Reshaping a minibinder for a metal-responsive regulator

The target is a Cd(II)/Pb(II)-responsive transcriptional regulator from Burkholderiales: MRIGELSRHTGLSTASIRFYEQQGLLPPPVRLANNYRLYGLEALKRLQFIAQCRALDMSLDEVRSLLAHEAAPGDHAAHEVIDEHLAHVRERLAALQSLESRLLALRASCCAGPTDACGVVQAIGDMGLEAAATHRGAVHRGA

The starting design is a 93-residue minibinder: GVMGRVREAMARFVKTVPHQAEVKAIMDRILDKYEKIVPDTLSEEELEQLMDDMLVDLLKPMNGKLSLYKADEIAQRFEEHFDAMKREYLAQN

This is the structural model for those sequences.
Amino acid sequence: MRIGELSRHTGLSTASIRFYEQQGLLPPPVRLANNYRLYGLEALKRLQFIAQCRALDMSLDEVRSLLAHEAAPGDHAAHEVIDEHLAHVRERLAALQSLESRLLALRASCCAGPTDACGVVQAIGDMGLEAAATHRGAVHRGA
Amino acid sequence: GVMGRVREAMARFVKTVPHQAEVKAIMDRILDKYEKIVPDTLSEEELEQLMDDMLVDLLKPMNGKLSLYKADEIAQRFEEHFDAMKREYLAQN
């Protein structure tokens, strides 16, 4: 299978496929005259795995770690890669939830005043001054 | 020489990707490295090997920092700019 066919079957660019090969993530292709590369079924299966990892927003180092554990069956260290990635995803989710709350508060403050001066720009500036002036611990820890 | 053309193409490439300051810093080191060892002219096959070698040098320092989506985007933009330069170079030589 030539690199163009691999690209069509996997949705990965030919540049990315070459990069993954050079990083040792694929079995080496058979090289032909004029620098053509032929890839087998094992390369296709590996690229389909990498494409799924891409869909999970994984990094190349995380994928390399998962593939290293494939060579050591029965090792639970592979779930450590997933757990670390899940922690990163949870951090981003928490940051987005905080951003959502701050935007809702800004929108609510615009609607809370008398009529005509929705000062979102000023409210954003005031948030900077308030953040610099105060520190907060865990204020609303429920039991 | 050929590396002068590579440098011009890579300056344009850097402006098309995320993390421009970091990509530029890495690319400048790559260009300085290869200007010392690459002869003034290269064949098409040697240019393709240079492209592959430069792409590895570009992305390897960022492997823990980039998602696969971002790495793929950088790789695609790099190849597009390098190939455009390669075609112009070969047409003139």

The site is mostly helical. The target offers hydrophobic surface at F19, Y20 and L60, small polar groups at S13, T14 and S16, and positive charges at R18 and R54. The binder faces it with its third and fourth helices. All structures and binding effects here are computed estimates, and none has been tested experimentally. Each design is built on the best one so far, the template, which at first is the starting sequence.

The first design swaps D to E at position 53 in the binder's third helix, where the aspartate only grazes target Q22. The change decreases predicted affinity. The binder can no longer be placed reliably, and so slight a contact does not explain why.

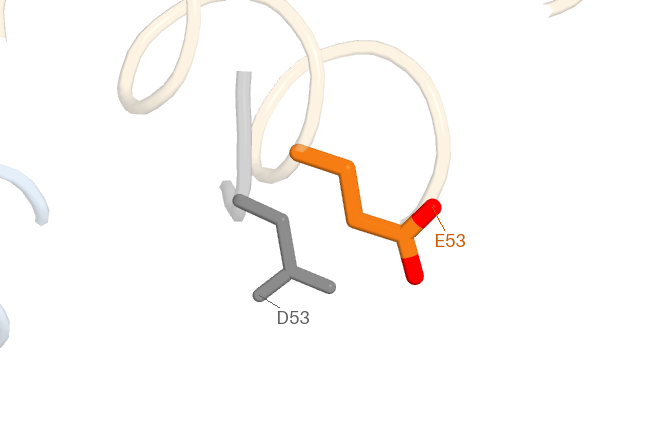
D to E at position 53, with the old side chain gray and the new one orange; target residues, blue in other close-ups, are too distant to appear. Each close-up shows one of several predicted models, with close polar atoms joined by dashes; only those that persist from model to model count as bonds in the text.

Next come D to R at position 52, L to R at 66, L to S at 68 and D to V at 72. D52 forms salt bridges with target R18 and R37, and L66, in a loop, brushes target S59 and L60. On the fourth helix, L68 nestles among target Y20, C53, R54, S59 and L60, while D72 hydrogen-bonds to target S16 and Y20 and pairs with R54. The predicted call: worse. No dependable binding arrangement emerges. Losing two acids and a hydrophobic anchor is a plausible cause, though the blame cannot be divided.

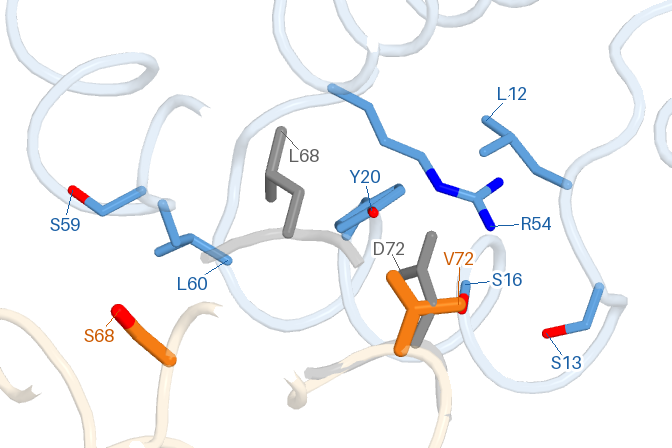
L to S at 68 and D to V at 72, overlaid on the template's pose near target S16, Y20, R54 and L60.

E to K at position 79 replaces a fourth-helix glutamate that hydrogen-bonds to target T14 and the backbone of A15. We'd expect this variant to bind more weakly than the template. Its placement is uncertain, but lysine cannot accept hydrogen bonds as glutamate does, and target R18 may repel it.

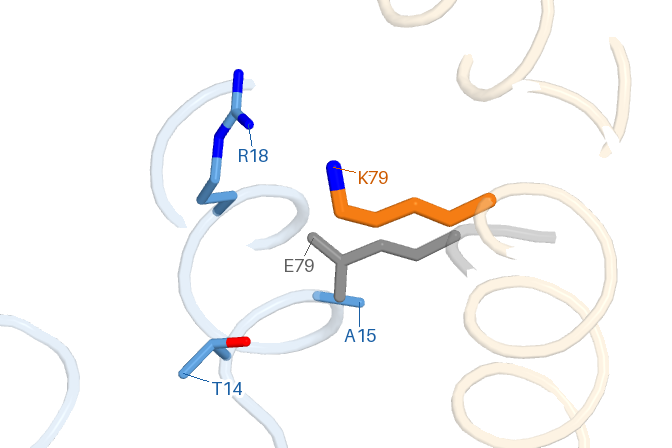
E to K at position 79, with target T14, A15 and R18.

The following design combines M to R at position 51, V to I at 56, G to I at 64 and L to V at 66. V56 rests against target Q22, while M51, G64 and L66 skim target R18, D61 and the S59–L60 stretch, respectively. Together the swaps lower predicted affinity, leaving no clear docking. An arginine near target R18 or a bulky replacement for glycine could be responsible.

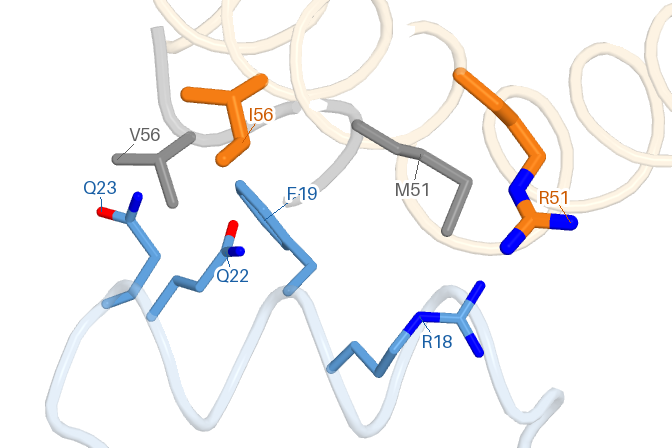
V to I at 56 and M to R at 51, with target R18, F19, Q22 and Q23.

V to I at position 56 returns alongside L to F at 68, D to L at 72 and A to E at 75. On the target, the old residues touch Q22, the pocket around Y20 and L60, the polar patch at S16 and R54, and A15, respectively. The computed verdict: worse. The complex is poorly defined, perhaps because larger side chains crowd the site just as D72's polar bonds disappear.

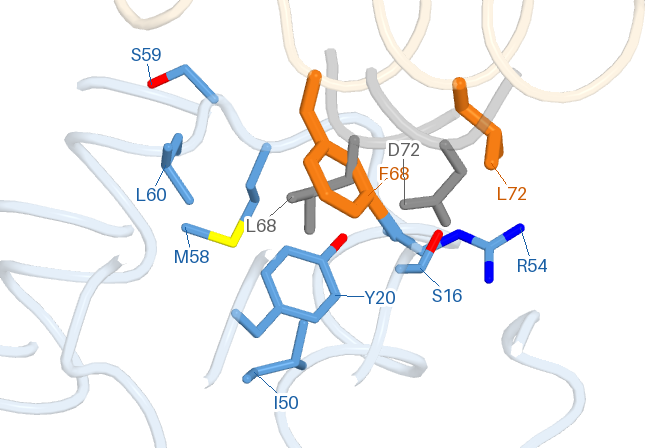
L to F at 68 and D to L at 72, with target S16, Y20, R54 and L60.

Y to D at position 69 replaces a fourth-helix tyrosine lying against target R54. We'd expect binding on par with the template's, so the template stays. The binder shifts, and D69 forms a salt bridge with target R54, touches S59 and L60, and hydrogen-bonds to the L60 backbone. Binder A71 and D72 gain contact with target F19, but binder L68 leaves target Y20 and R54. The gains and losses may simply cancel.

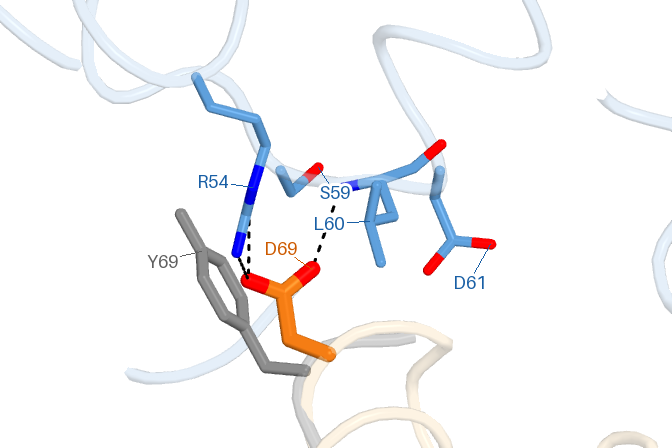
Y to D at position 69, with the old binder overlaid on the new pose near target R54, S59, L60 and D61.

Y to E at position 69 puts a longer acid in place of that same tyrosine beside target R54. This decreases modeled affinity, and no convincing fit is found. Since aspartate is tolerated, reach and geometry probably matter more here than charge.

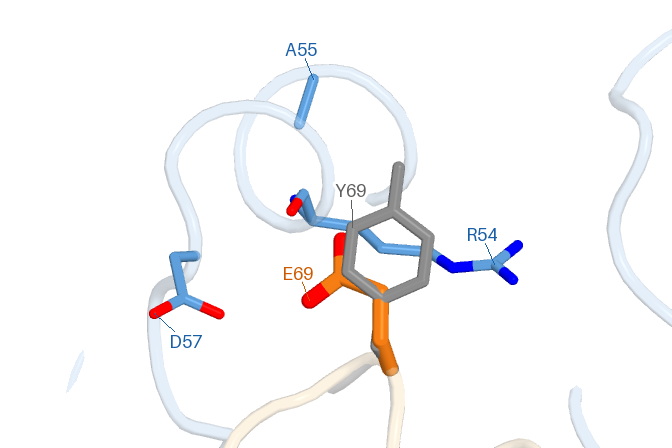
Y to E at position 69, overlaid on the template's pose near target R54, A55 and D57.

V to Y at position 56 changes the third-helix residue resting on target Q22. The predicted call: worse. The new contacts are unresolved, but an aromatic ring may be too large for the gap between the helices.

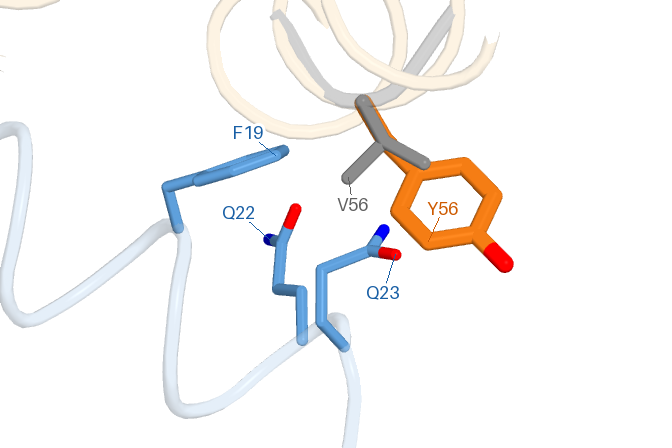
V to Y at position 56, overlaid on the template's pose near target F19, Q22 and Q23.

Another design swaps D to Q at position 52, S to L at 67, D to F at 72 and E to D at 79. Loop residue S67 lightly touches target D57, M58 and S59, and the three acids engage the target around R18, R54 and T14, respectively. We'd expect weaker binding than the template's. The binder finds no settled position, possibly because several polar attachments are disturbed at once.

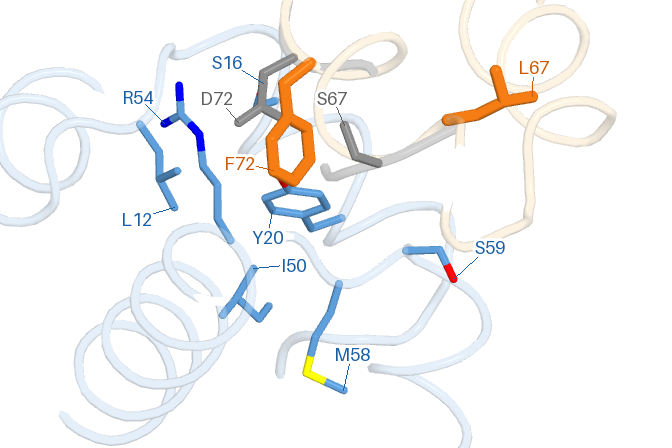
D to F at 72 and S to L at 67, overlaid on the template's pose near target S16, Y20, R54 and M58.

D to F at position 72 now comes alone, replacing the partner of target S16, Y20 and R54. Predicted affinity falls, with no trustworthy complex to inspect. Phenylalanine can supply neither the hydrogen bonds nor the salt bridge, suggesting that this spot needs a small polar group.

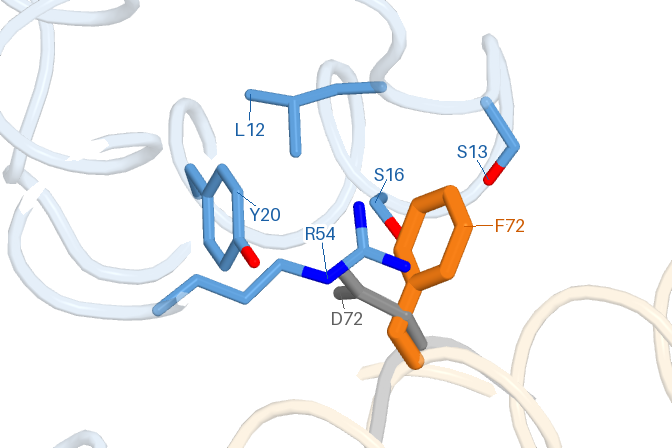
D to F at position 72, overlaid on the template's pose near target S13, S16, Y20 and R54.

L to Y at position 68 alters the leucine tucked among target Y20, C53 and L60, whose backbone hydrogen-bonds to that of target M58. The computed call: worse. The docking becomes uncertain, and the pocket likely has trouble accommodating a rigid ring tipped with a hydroxyl.

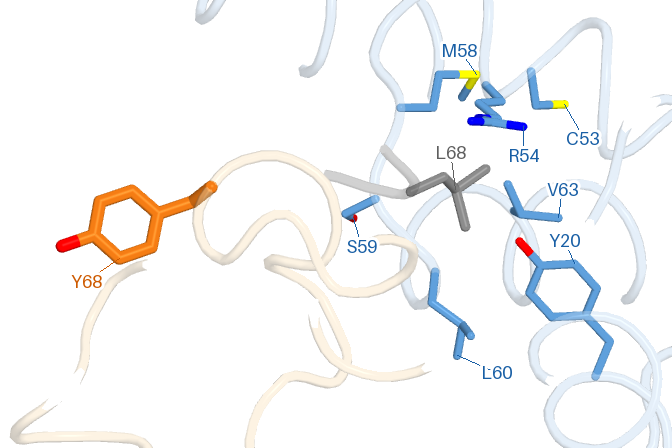
L to Y at position 68, overlaid on the template's pose near target Y20, C53, M58, L60 and V63.

E to Q at position 79 revisits the glutamate bonded to target T14 and A15. We'd expect binding to be weaker than the template's, and the binder's position is again unclear. Glutamine is nearly the same size, so this result and the lysine one both point toward a need for negative charge.

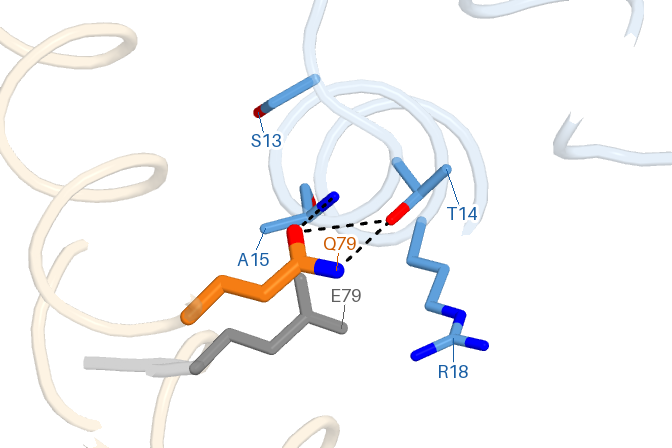
E to Q at position 79, with target S13, T14, A15 and R18.

A to Q at position 71 lengthens a fourth-helix residue with no consistent target contact. The swap greatly increases predicted affinity, and this design becomes the template. Q71 lies against target F19, binder S67 meets target D57, and binder D72 gains hydrogen bonds to target S13 while losing its bond to Y20. Binder E79 also lets go of the target A15 backbone. Glutamine may fill unused space and help its neighbors settle, so the benefit need not come from touching F19 itself.

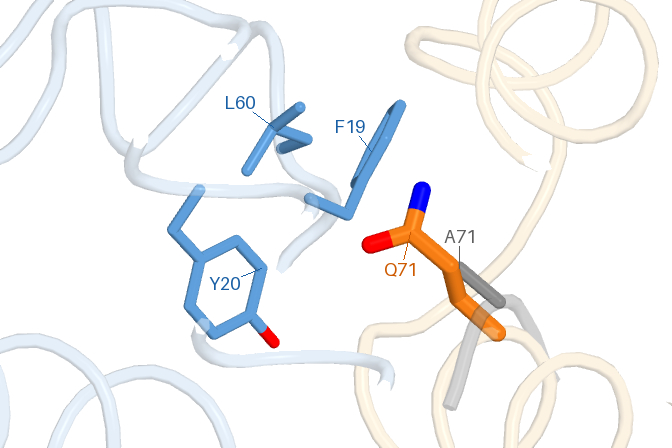
A to Q at position 71, with target F19, Y20 and L60.

With Q71 in place, the next design swaps D to G at position 52, Y to F at 69, A to G at 75 and E to L at 79. In this template both acids pair with target R18, while Y69 touches target R54 and A75 touches target A15. The predicted verdict: far worse. No reliable complex emerges. Removing both partners of R18 probably hurts, and the glycines may loosen the helices, but these effects are not separated.

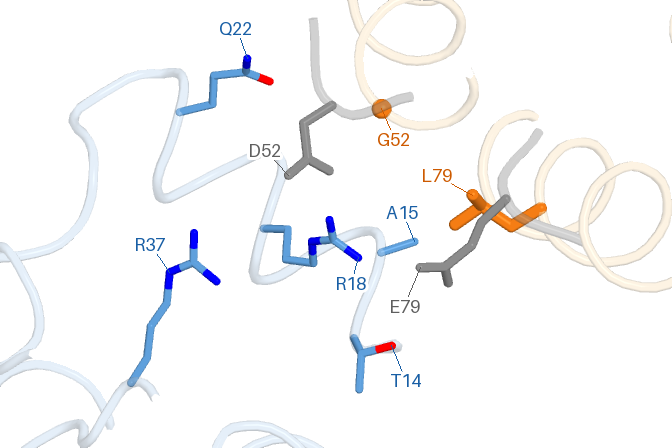
E to L at 79 and D to G at 52, with target T14, A15, R18 and R37.

Q to K at position 76 changes a fourth-helix residue that just reaches target S13 and A15. We'd expect binding on par with the template's, and the swap is not kept. The lysine sits against target S13, apparently adding little at this edge of the site.

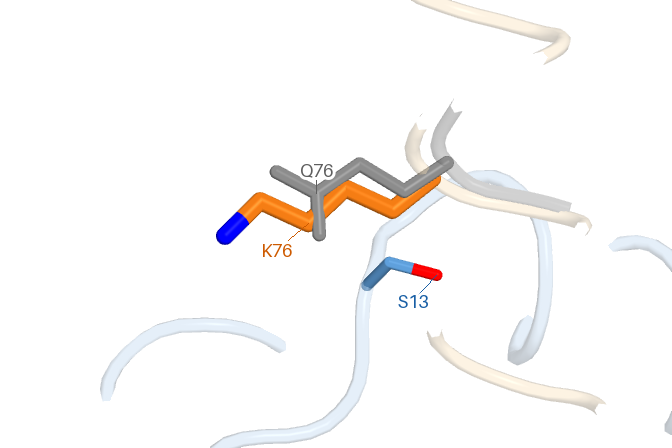
Q to K at position 76, with target S13.

N to D at position 63 falls late in the third helix, where asparagine hydrogen-bonds to target Q23, leans on L60, and makes backbone bonds with L60 and D61. The change decreases predicted affinity. Aspartate gains a salt bridge with target R64 but sits near the negative target D61. Those hydrogen bonds vanish, as do the contacts of binder G64 with target D61 and binder Q71 with target F19. Repulsion and lost bonds likely outweigh the new pairing.

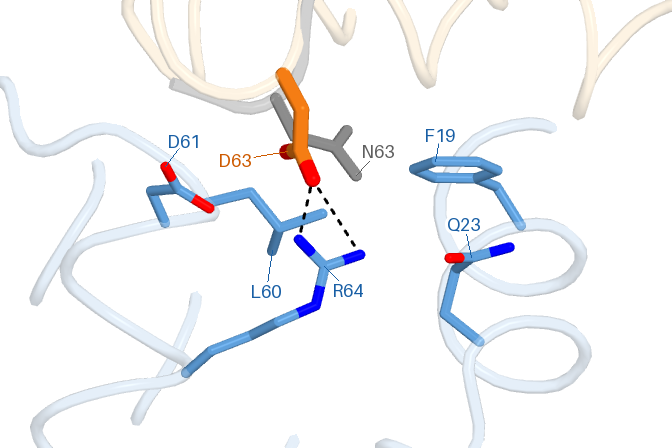
N to D at position 63, with target Q23, L60, D61 and R64.

Y to G at position 69 removes the ring lying against target R54. The computed call: better, and G69 joins Q71 in the template. Glycine hardly reaches R54, and binder Q71 loses touch with target F19, so the contacts do not explain the gain. Less bulk here may let the helix seat more comfortably.

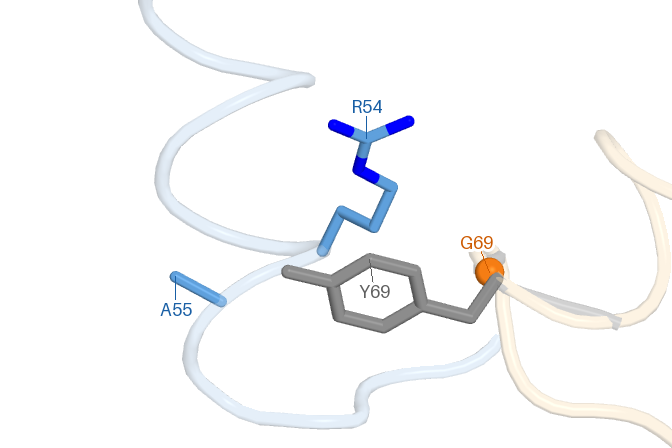
Y to G at position 69, with target R54 and A55.

The next design combines V to A at position 56, K to E at 60, M to Y at 62 and K to Q at 70. V56 rests on target Q22, K60 grazes target F19 and Q23, and the other two have no lasting target contact. We'd expect stronger binding than the template's, and all four swaps are kept. A56 now touches target F19, and E60 hydrogen-bonds to and lies against target Q23, while Y62 and Q70 still make no regular contact. A closer fit along the third helix is plausible, though no single swap can take the credit.

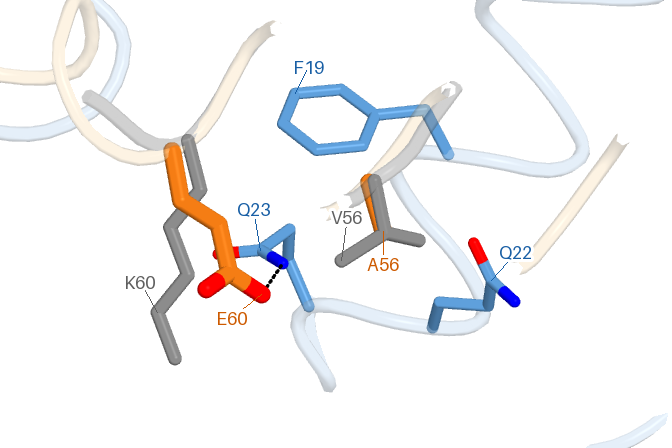
V to A at 56 and K to E at 60, with target F19, Q22 and Q23.

This design, carrying A56, E60, Y62, G69, Q70 and Q71, is the best overall and is predicted to bind far better than the start, with a confidently modeled interface: GVMGRVREAMARFVKTVPHQAEVKAIMDRILDKYEKIVPDTLSEEELEQLMDDMLADLLEPYNGKLSLGQQDEIAQRFEEHFDAMKREYLAQN

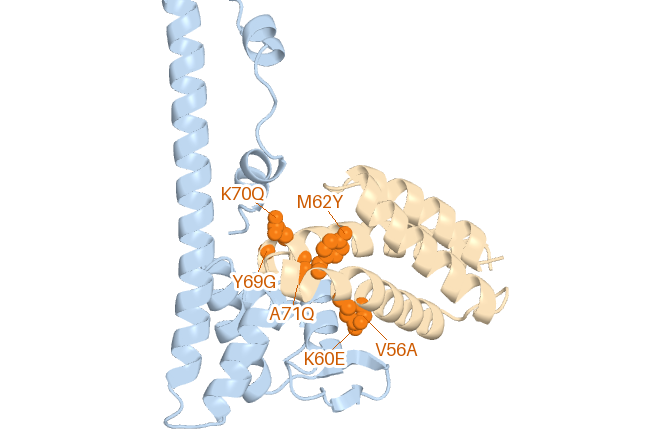
The final complex, with the target pale blue, the binder pale orange and side chains that differ from the start as orange spheres.

The predictions favor a hydrophobic anchor surrounded by well-placed polar groups. Binder L68 fills the pocket at target Y20, C53 and L60, and binder L59 covers target F19. Acids at binder positions 52 and 79 pair with target R18, while D72 links target S13, S16 and R54. Neutral asparagine suits position 63, beside target D61. Glutamine at 71 gives the largest predicted gain from a single swap, glycine is preferred at 69, and alanine at 56 and glutamate at 60 are favored as part of a group. The predictions argue against aromatic rings at 56, 68 and 72, glutamate at 53 or 69, aspartate at 63, and neutralizing or reversing the charge at 79.